The starting design is a 125-residue nanobody against the RNA-binding protein Hfq from Nitrosomonadaceae. Its CDR2 lies along a target helix, while CDR1, CDR3 and the framework gather around the target's C-terminal tail. All structures and outcomes here are computed predictions, so experiments could show something different.

Target sequence: MDNKKRCLQDLFLTALQEEGIPTLIYLINGIKLQGKIDSFDQETVLLKNSVTQMVYKHSISTVVPTRDFTVPL

Starting binder: QVQLVESGGGSVQAGGSLRLSCAASGRTSSIRRMAWFRQAPGKERENVAVIFISKGRVYYAESVKGRFTISRDNAKNTVYLQMNSLKPEDTAVYYCAARTRYRDSSGSERIDVYWGQGTQVTVSS

The predicted pose of the binder on its target:
């Protein structure tokens, strides 16, 4: 199982959601999305700006916080 | 400036329980995350659990999931680690940590990490 991989992903996304960090999501096709992490589950992320977009995790290449950001601290 | 003081450590038989406390003082309104780390002799310090202050979400290392619970009281200045079903491999010095974020007098955003001095947990077989 990939529990360790899932734990890091959850920690990263949870921290972004909890702290309202403006975030860029780059899709594997090169499209860049911008917003804040509203919520997420095992397969999707809800990204909010003027609208809320559901983004499938399997389509994401990179999640880039736009403020100083680290985990676990 | 934030100060963190751990308490609640001690010796216990395998299968037992302990509850650690971390009291924060000083500029506590700037705290955004609190966490427990542990360090066994000869090993690197590792994260055990995190609690996020805004919405109260929590994170656990795989090695402690289902056995340890991080929580925060209503006073918001004390974080706990309830450790159940303890194993000899849980033996370590446990450290409380806090990540703060605030704007200083110059208007710059400042991020700091503060550490407690640690409390020893020993689990005997």
């Amino acid at each position: 199982m990939d529990n360790k991989k899932r734990c890091l992903q959850d920690l990263f996304l949870t921290a972004l959601q909890e702290e309202g960090i403006p975030t860029l999501i780059y899709l594997i096709n090169g499209i860049k999305l911008q917003g804040k992490i509203d919520s997420f589950d095992q397969e999707t992320v809800l990204l909010k700006n003027s609208v809320t977009q559901m983004v499938y995790k399997h389509s994401i290449s990179t999640v880039v916080p736009t403020r100083d950001f680290t985990v676990p601290l | 400036q934030v100060q963190l003081v751990e308490s609640g450590g001690g010796s216990v038989q395998a299968g037992g329980s302990l509850r650690l406390s971390c009291a924060a003082s000083g500029r506590t309104s700037s705290i955004r995350r609190m966490a427990w780390f542990r360090q066994a002799p000869g090993k690197e310090r590792e994260n055990v659990a995190v609690i996020f202050i805004s919405k109260g979400r929590v994170y656990y290392a795989e090695s402690v999931k289902g056995r340890f619970t991080i929580s925060r009281d209503n006073a918001k200045n004390t974080v706990y680690l309830q450790m159940n079903s303890l194993k000899p491999e849980d033996t370590a010095v446990y450290y409380c940590a806090a990540r703060t974020r605030y704007r200083d007098s110059s208007g710059s955003e400042r991020i700091d990490v503060y550490w407690g001095q640690g409390t020893q947990v020993t689990v005997s077989s």

Numbering is sequential along each chain, without an antibody scheme. The binder's Phe52 rests on the helix, its Arg33 pairs with target Glu19, and its Phe37, Val113 and Trp115 surround target Leu73.

## Step 1: positions 32 and 57

Could you tell me whether swapping arginine 32 to serine and arginine 57 to proline improves affinity?

No, predicted affinity drops, and the starting design remains the current lead. Binder Arg57 hydrogen-bonds to target Gln17 and Glu18, whereas proline, which lacks a backbone NH, only leans on target Thr14. Binder Arg32 merely grazes target Glu19, so position 57 is the likelier cause, though neither swap is tested alone.

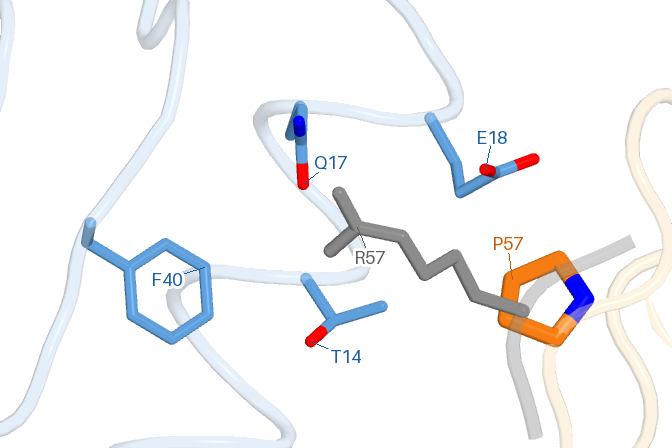
Arginine 57 to proline beside target Thr14, Gln17 and Glu18, with the old side chain gray, the new one orange and target residues blue. Each close-up shows one of several predicted models, with close polar atoms joined by dashes; the text counts only contacts that most of the models share.

## Step 2: position 52

What would you expect from swapping phenylalanine 52 to leucine?

Expect much weaker binding, so phenylalanine stays. Its ring covers target Leu11, Thr14, Ala15 and Glu18, and with leucine the binder cannot be placed reliably. A smaller, branched side chain probably cannot cover this helix face as a flat ring does.

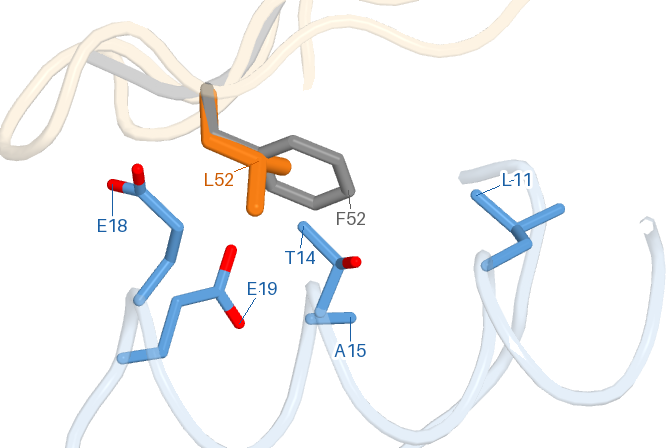
Phenylalanine 52 to leucine, overlaid on the earlier pose, with target Leu11, Thr14, Ala15 and Glu18.

## Step 3: positions 54 and 55

Any binding benefit from serine 54 to arginine together with lysine 55 to leucine?

Yes, a predicted benefit, and this becomes the current lead. Binder Arg54 keeps serine's hydrogen bonds to target Glu18 and adds one to the backbone of target Gln17, while binder Leu55 lies against both residues. The pair may fit the helix end more snugly, although binder Arg57 trades target Glu18 for a bond to Thr14. Neither swap can take sole credit.

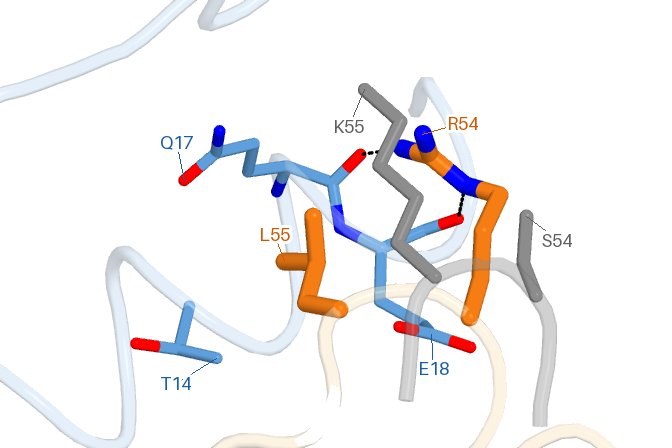
Serine 54 to arginine and lysine 55 to leucine, with target Thr14, Gln17 and Glu18.

## Step 4: positions 53 and 54

Given isoleucine 53 to lysine and arginine 54 to asparagine, would the binder hold on more firmly?

No, less firmly in the prediction, and both swaps are dropped. Binder Lys53 loses isoleucine's backbone hydrogen bond to target Glu18. Binder Asn54 still holds that glutamate but no longer reaches the backbone of target Gln17. Either loss could matter.

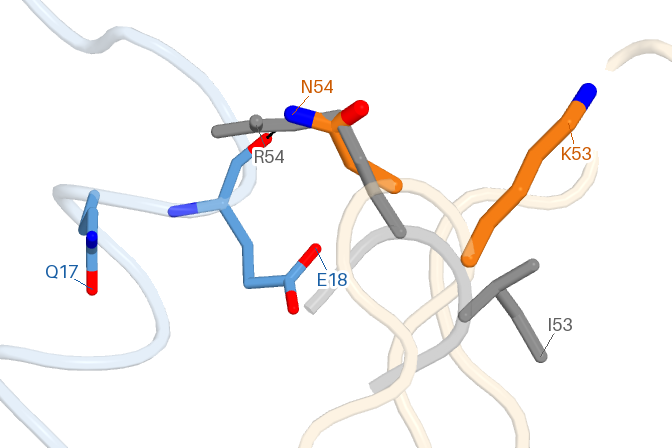
Isoleucine 53 to lysine and arginine 54 to asparagine, with target Gln17 and Glu18.

## Step 5: position 59

Hypothetically, would tyrosine 59 to arginine make binding worse or better?

Far worse, as modelled, so tyrosine stays. In the current lead it lies across target Asp10, Leu11 and Thr14, hydrogen-bonding to the Asp10 backbone and to Thr14. Arginine yields no trustworthy arrangement of the complex, suggesting that a positive charge near the aspartate cannot replace the ring's fit.

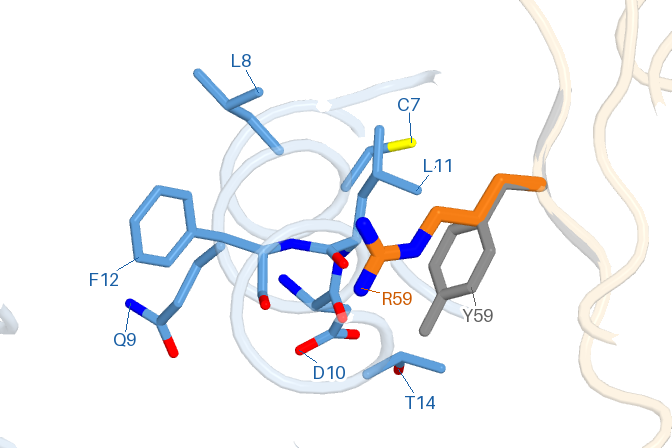
Tyrosine 59 to arginine, overlaid on the earlier pose, with target Asp10, Leu11 and Thr14.

## Step 6: position 99

Could you say whether arginine 99 to valine improves affinity?

No, computed affinity drops sharply, and the swap is discarded. Binder Arg99 forms a salt bridge with target Glu19, hydrogen-bonds to Thr70 and touches Leu73, tying helix to tail. Valine only brushes target Thr70, and presumably lacks the reach and charge for that job.

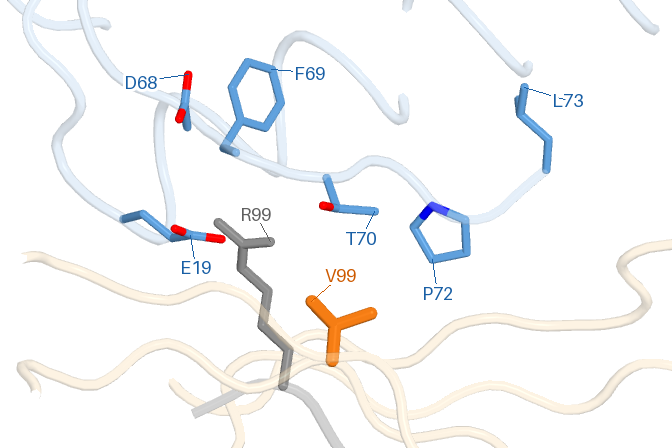
Arginine 99 to valine, with target Glu19, Asp68, Thr70 and Leu73.

## Step 7: position 99

What should we expect from arginine 99 to leucine?

Expect far weaker binding, and the arginine is kept. With leucine, no dependable binding position emerges. A larger nonpolar side chain thus offers no rescue, which suggests that arginine's charge and hydrogen bonds are what this site needs.

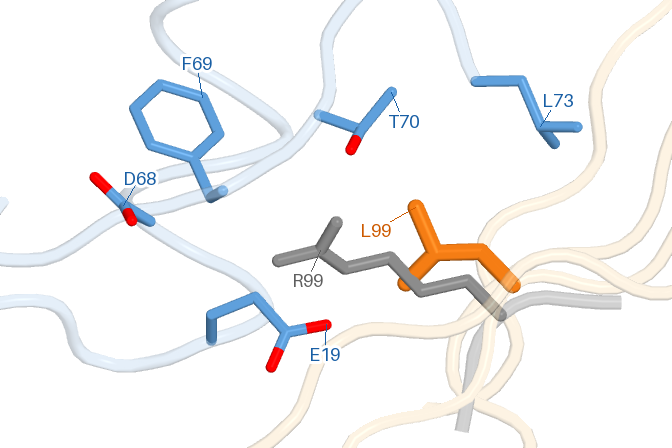
Arginine 99 to leucine, with target Glu19, Asp68, Thr70 and Leu73.

## Step 8: positions 35 and 52

Any benefit from alanine 35 to serine plus phenylalanine 52 to asparagine?

None. The pair is a large predicted liability and is set aside. Binder Ala35 touches target Leu73 and binder Phe52 covers the helix, and making both polar leaves the binder's placement uncertain. Given step 2, losing the ring could be enough, but serine's share is unknown.

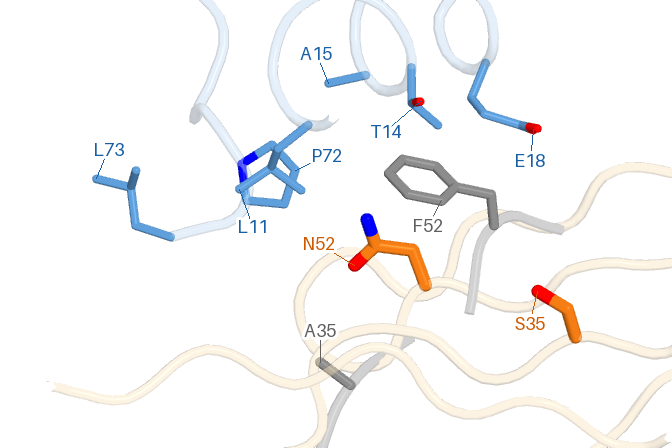
Alanine 35 to serine and phenylalanine 52 to asparagine, with target Leu11, Thr14, Ala15 and Leu73.

## Step 9: position 33

With arginine 33 to tyrosine, would the binder grip the target more firmly?

No, the modelled grip is weaker, and the current lead stands. Arginine forms a salt bridge with target Glu19 and bonds to the backbone of target Thr70 and Pro72. Tyrosine bonds to Thr70 and rests on Pro72 but gives up the bridge. Binder Arg99 loses its own bridge to that glutamate too, which may leave the charge poorly compensated.

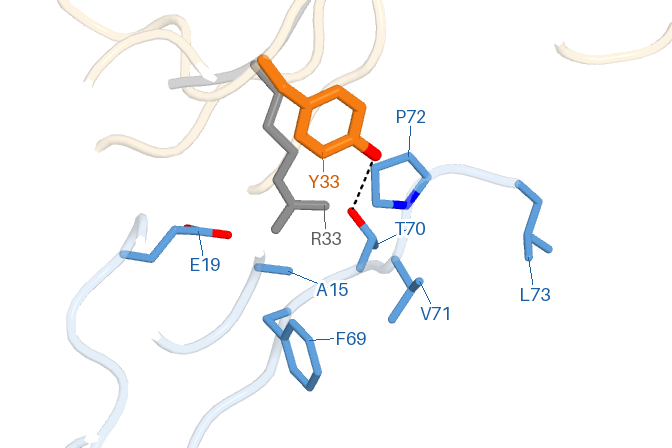
Arginine 33 to tyrosine, with target Glu19, Thr70, Pro72 and Leu73.

## Step 10: position 55

Would leucine 55 to tyrosine make for a worse binder or a better one?

Much worse, by prediction, so leucine stays. Tyrosine keeps the contacts with target Glu18 but leaves Gln17, and the binder's Arg54 and Arg57 lose hydrogen bonds to target Gln17 and Thr14, respectively. The bulky ring may unsettle the loop's seat on the helix.

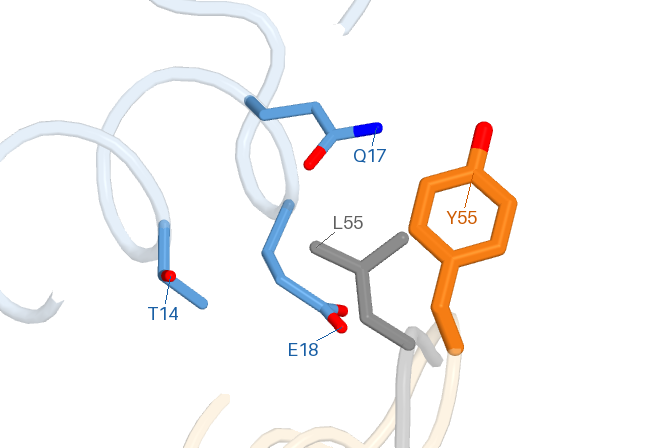
Leucine 55 to tyrosine, with target Thr14, Gln17 and Glu18.

## Step 11: positions 55 and 57

Could you tell me whether leucine 55 to isoleucine with arginine 57 to lysine improves affinity?

No, predicted affinity falls, and neither swap is kept. Binder Ile55 still touches target Gln17 and Glu18 but loses its backbone bond to the latter. Binder Lys57 keeps the charge without arginine's hydrogen bonds to target Thr14 and Gln17. Precise shape seems to matter, though the two effects cannot be separated.

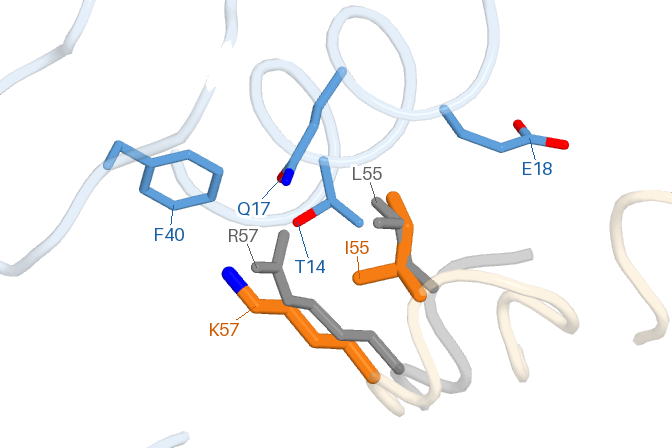
Leucine 55 to isoleucine and arginine 57 to lysine, with target Thr14, Gln17 and Glu18.

## Step 12: position 111

What would you expect from isoleucine 111 to alanine?

Expect stronger binding, probably, and this becomes the current lead. Both side chains only skim target Asp68, so the explanation may lie nearby. Binder Arg99 shifts its salt bridge from target Glu19 to Asp68, binder Arg101 bonds to that aspartate's backbone, and binder Val113 meets target Leu73. A smaller residue may let CDR3 settle against the tail.

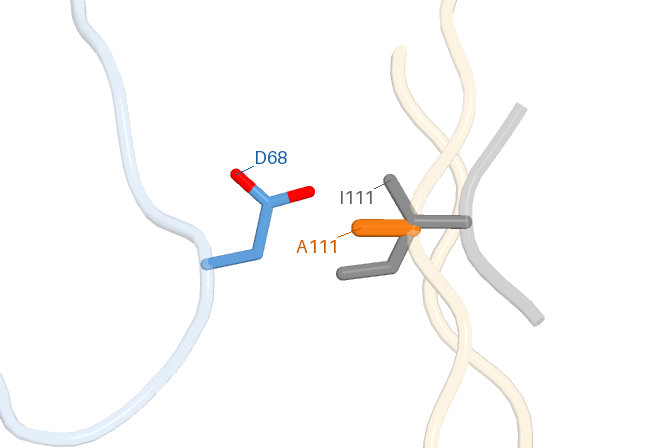
Isoleucine 111 to alanine, with target Asp68.

## Step 13: position 113

Any binding benefit from valine 113 to isoleucine?

No predicted benefit and no harm, so valine stays. Either side chain sits against target Leu73. Binder Trp115 loses touch with that leucine and binder Arg99 drops a bond to the backbone of target Asp68, apparently at little net cost.

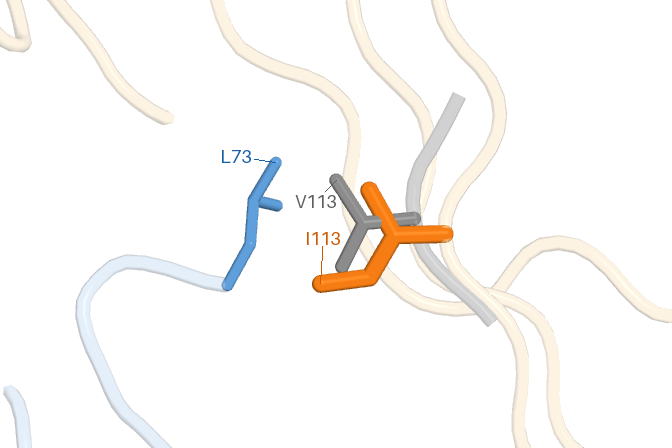
Valine 113 to isoleucine, with target Leu73.

## Step 14: position 33

Given arginine 33 to tryptophan, would the binder hold on more firmly?

Yes, more firmly as computed, making this the current lead. Tryptophan gives up arginine's salt bridge and hydrogen bonds to lie against target Pro72, as binder Val50 now does too. Meanwhile binder Arg99 bridges both target Glu19 and Asp68. Aromatic rings suit proline, yet tyrosine fares poorly in step 9. The broader ring or the retained pairing of Glu19 may explain the difference, as may binder Ala111, which the tyrosine variant lacks.

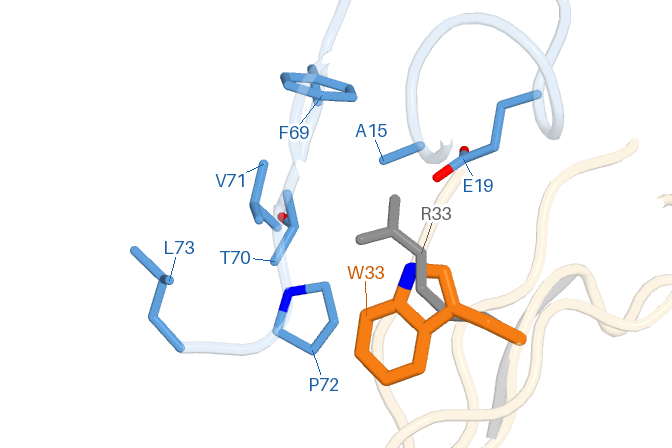
Arginine 33 to tryptophan, with target Glu19, Thr70, Pro72 and Leu73.

## Step 15: positions 54 and 99

Hypothetically, would arginine 54 to alanine and arginine 99 to aspartate make binding worse or better?

Far worse in the prediction, so both arginines stay. Binder Ala54 retains only a backbone bond to target Glu18. Binder Asp99 loses the salt bridges and puts a negative charge beside target Glu19. Repulsion is a plausible cause, though both swaps may contribute.

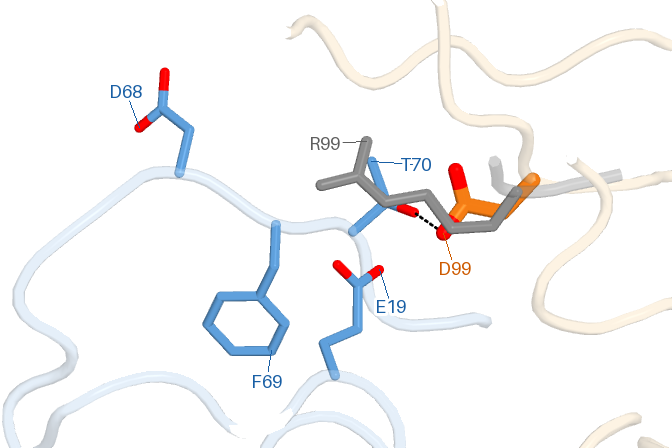
Arginine 99 to aspartate, with target Glu19, Asp68 and Thr70.

## Step 16: position 58

Could you say whether valine 58 to aspartate improves affinity?

No, predicted affinity is about steady, and the current lead is unchanged. Neither side chain makes lasting contact with the target, which probably explains why the new charge is tolerated.

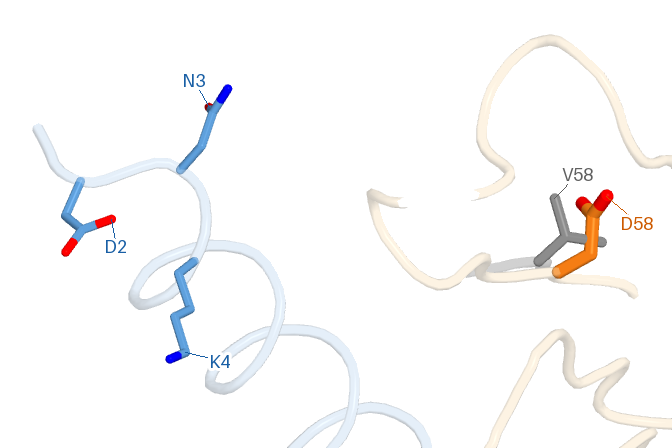
Valine 58 to aspartate, with target Asp2, Asn3 and Lys4.

## What does this target want from a binder?

The best design is that of step 14, with far better predicted binding than the start. It carries arginine 33 to tryptophan, serine 54 to arginine, lysine 55 to leucine and isoleucine 111 to alanine.

Final binder: QVQLVESGGGSVQAGGSLRLSCAASGRTSSIRWMAWFRQAPGKERENVAVIFIRLGRVYYAESVKGRFTISRDNAKNTVYLQMNSLKPEDTAVYYCAARTRYRDSSGSERADVYWGQGTQVTVSS

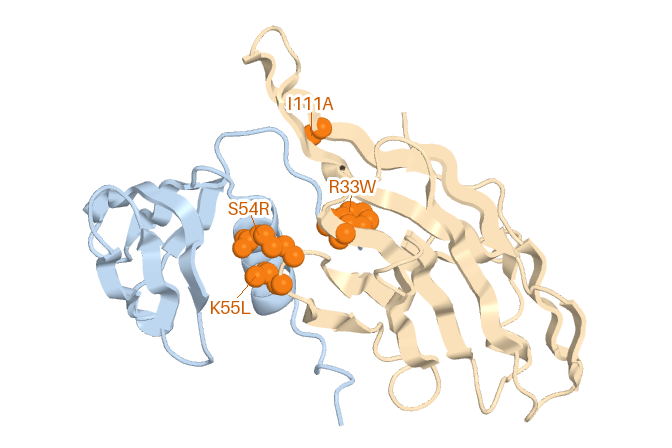
The whole final complex, with the target pale blue, the binder pale orange and side chains that differ from the start as orange spheres.

Along the target helix, the predictions favor aromatic rings at binder positions 52 and 59, covering target Leu11 and Thr14. Toward the helix end, they favor the binder's Arg54, Leu55 and Arg57 as a group, supplying hydrogen bonds and close packing around target Gln17 and Glu18.

Between helix and tail, they favor arginine at binder position 99 to pair with target Glu19 and Asp68, with binder Arg101 alongside. At the tail, they favor binder Trp33 against target Pro72 and a small residue at binder position 111. Binder positions 58 and 113 tolerate the swaps tried, without gain.

The predictions argue most strongly against removing the binder's rings at 52 or 59, putting a bulky tyrosine at 55, or placing a nonpolar or acidic side chain at 99.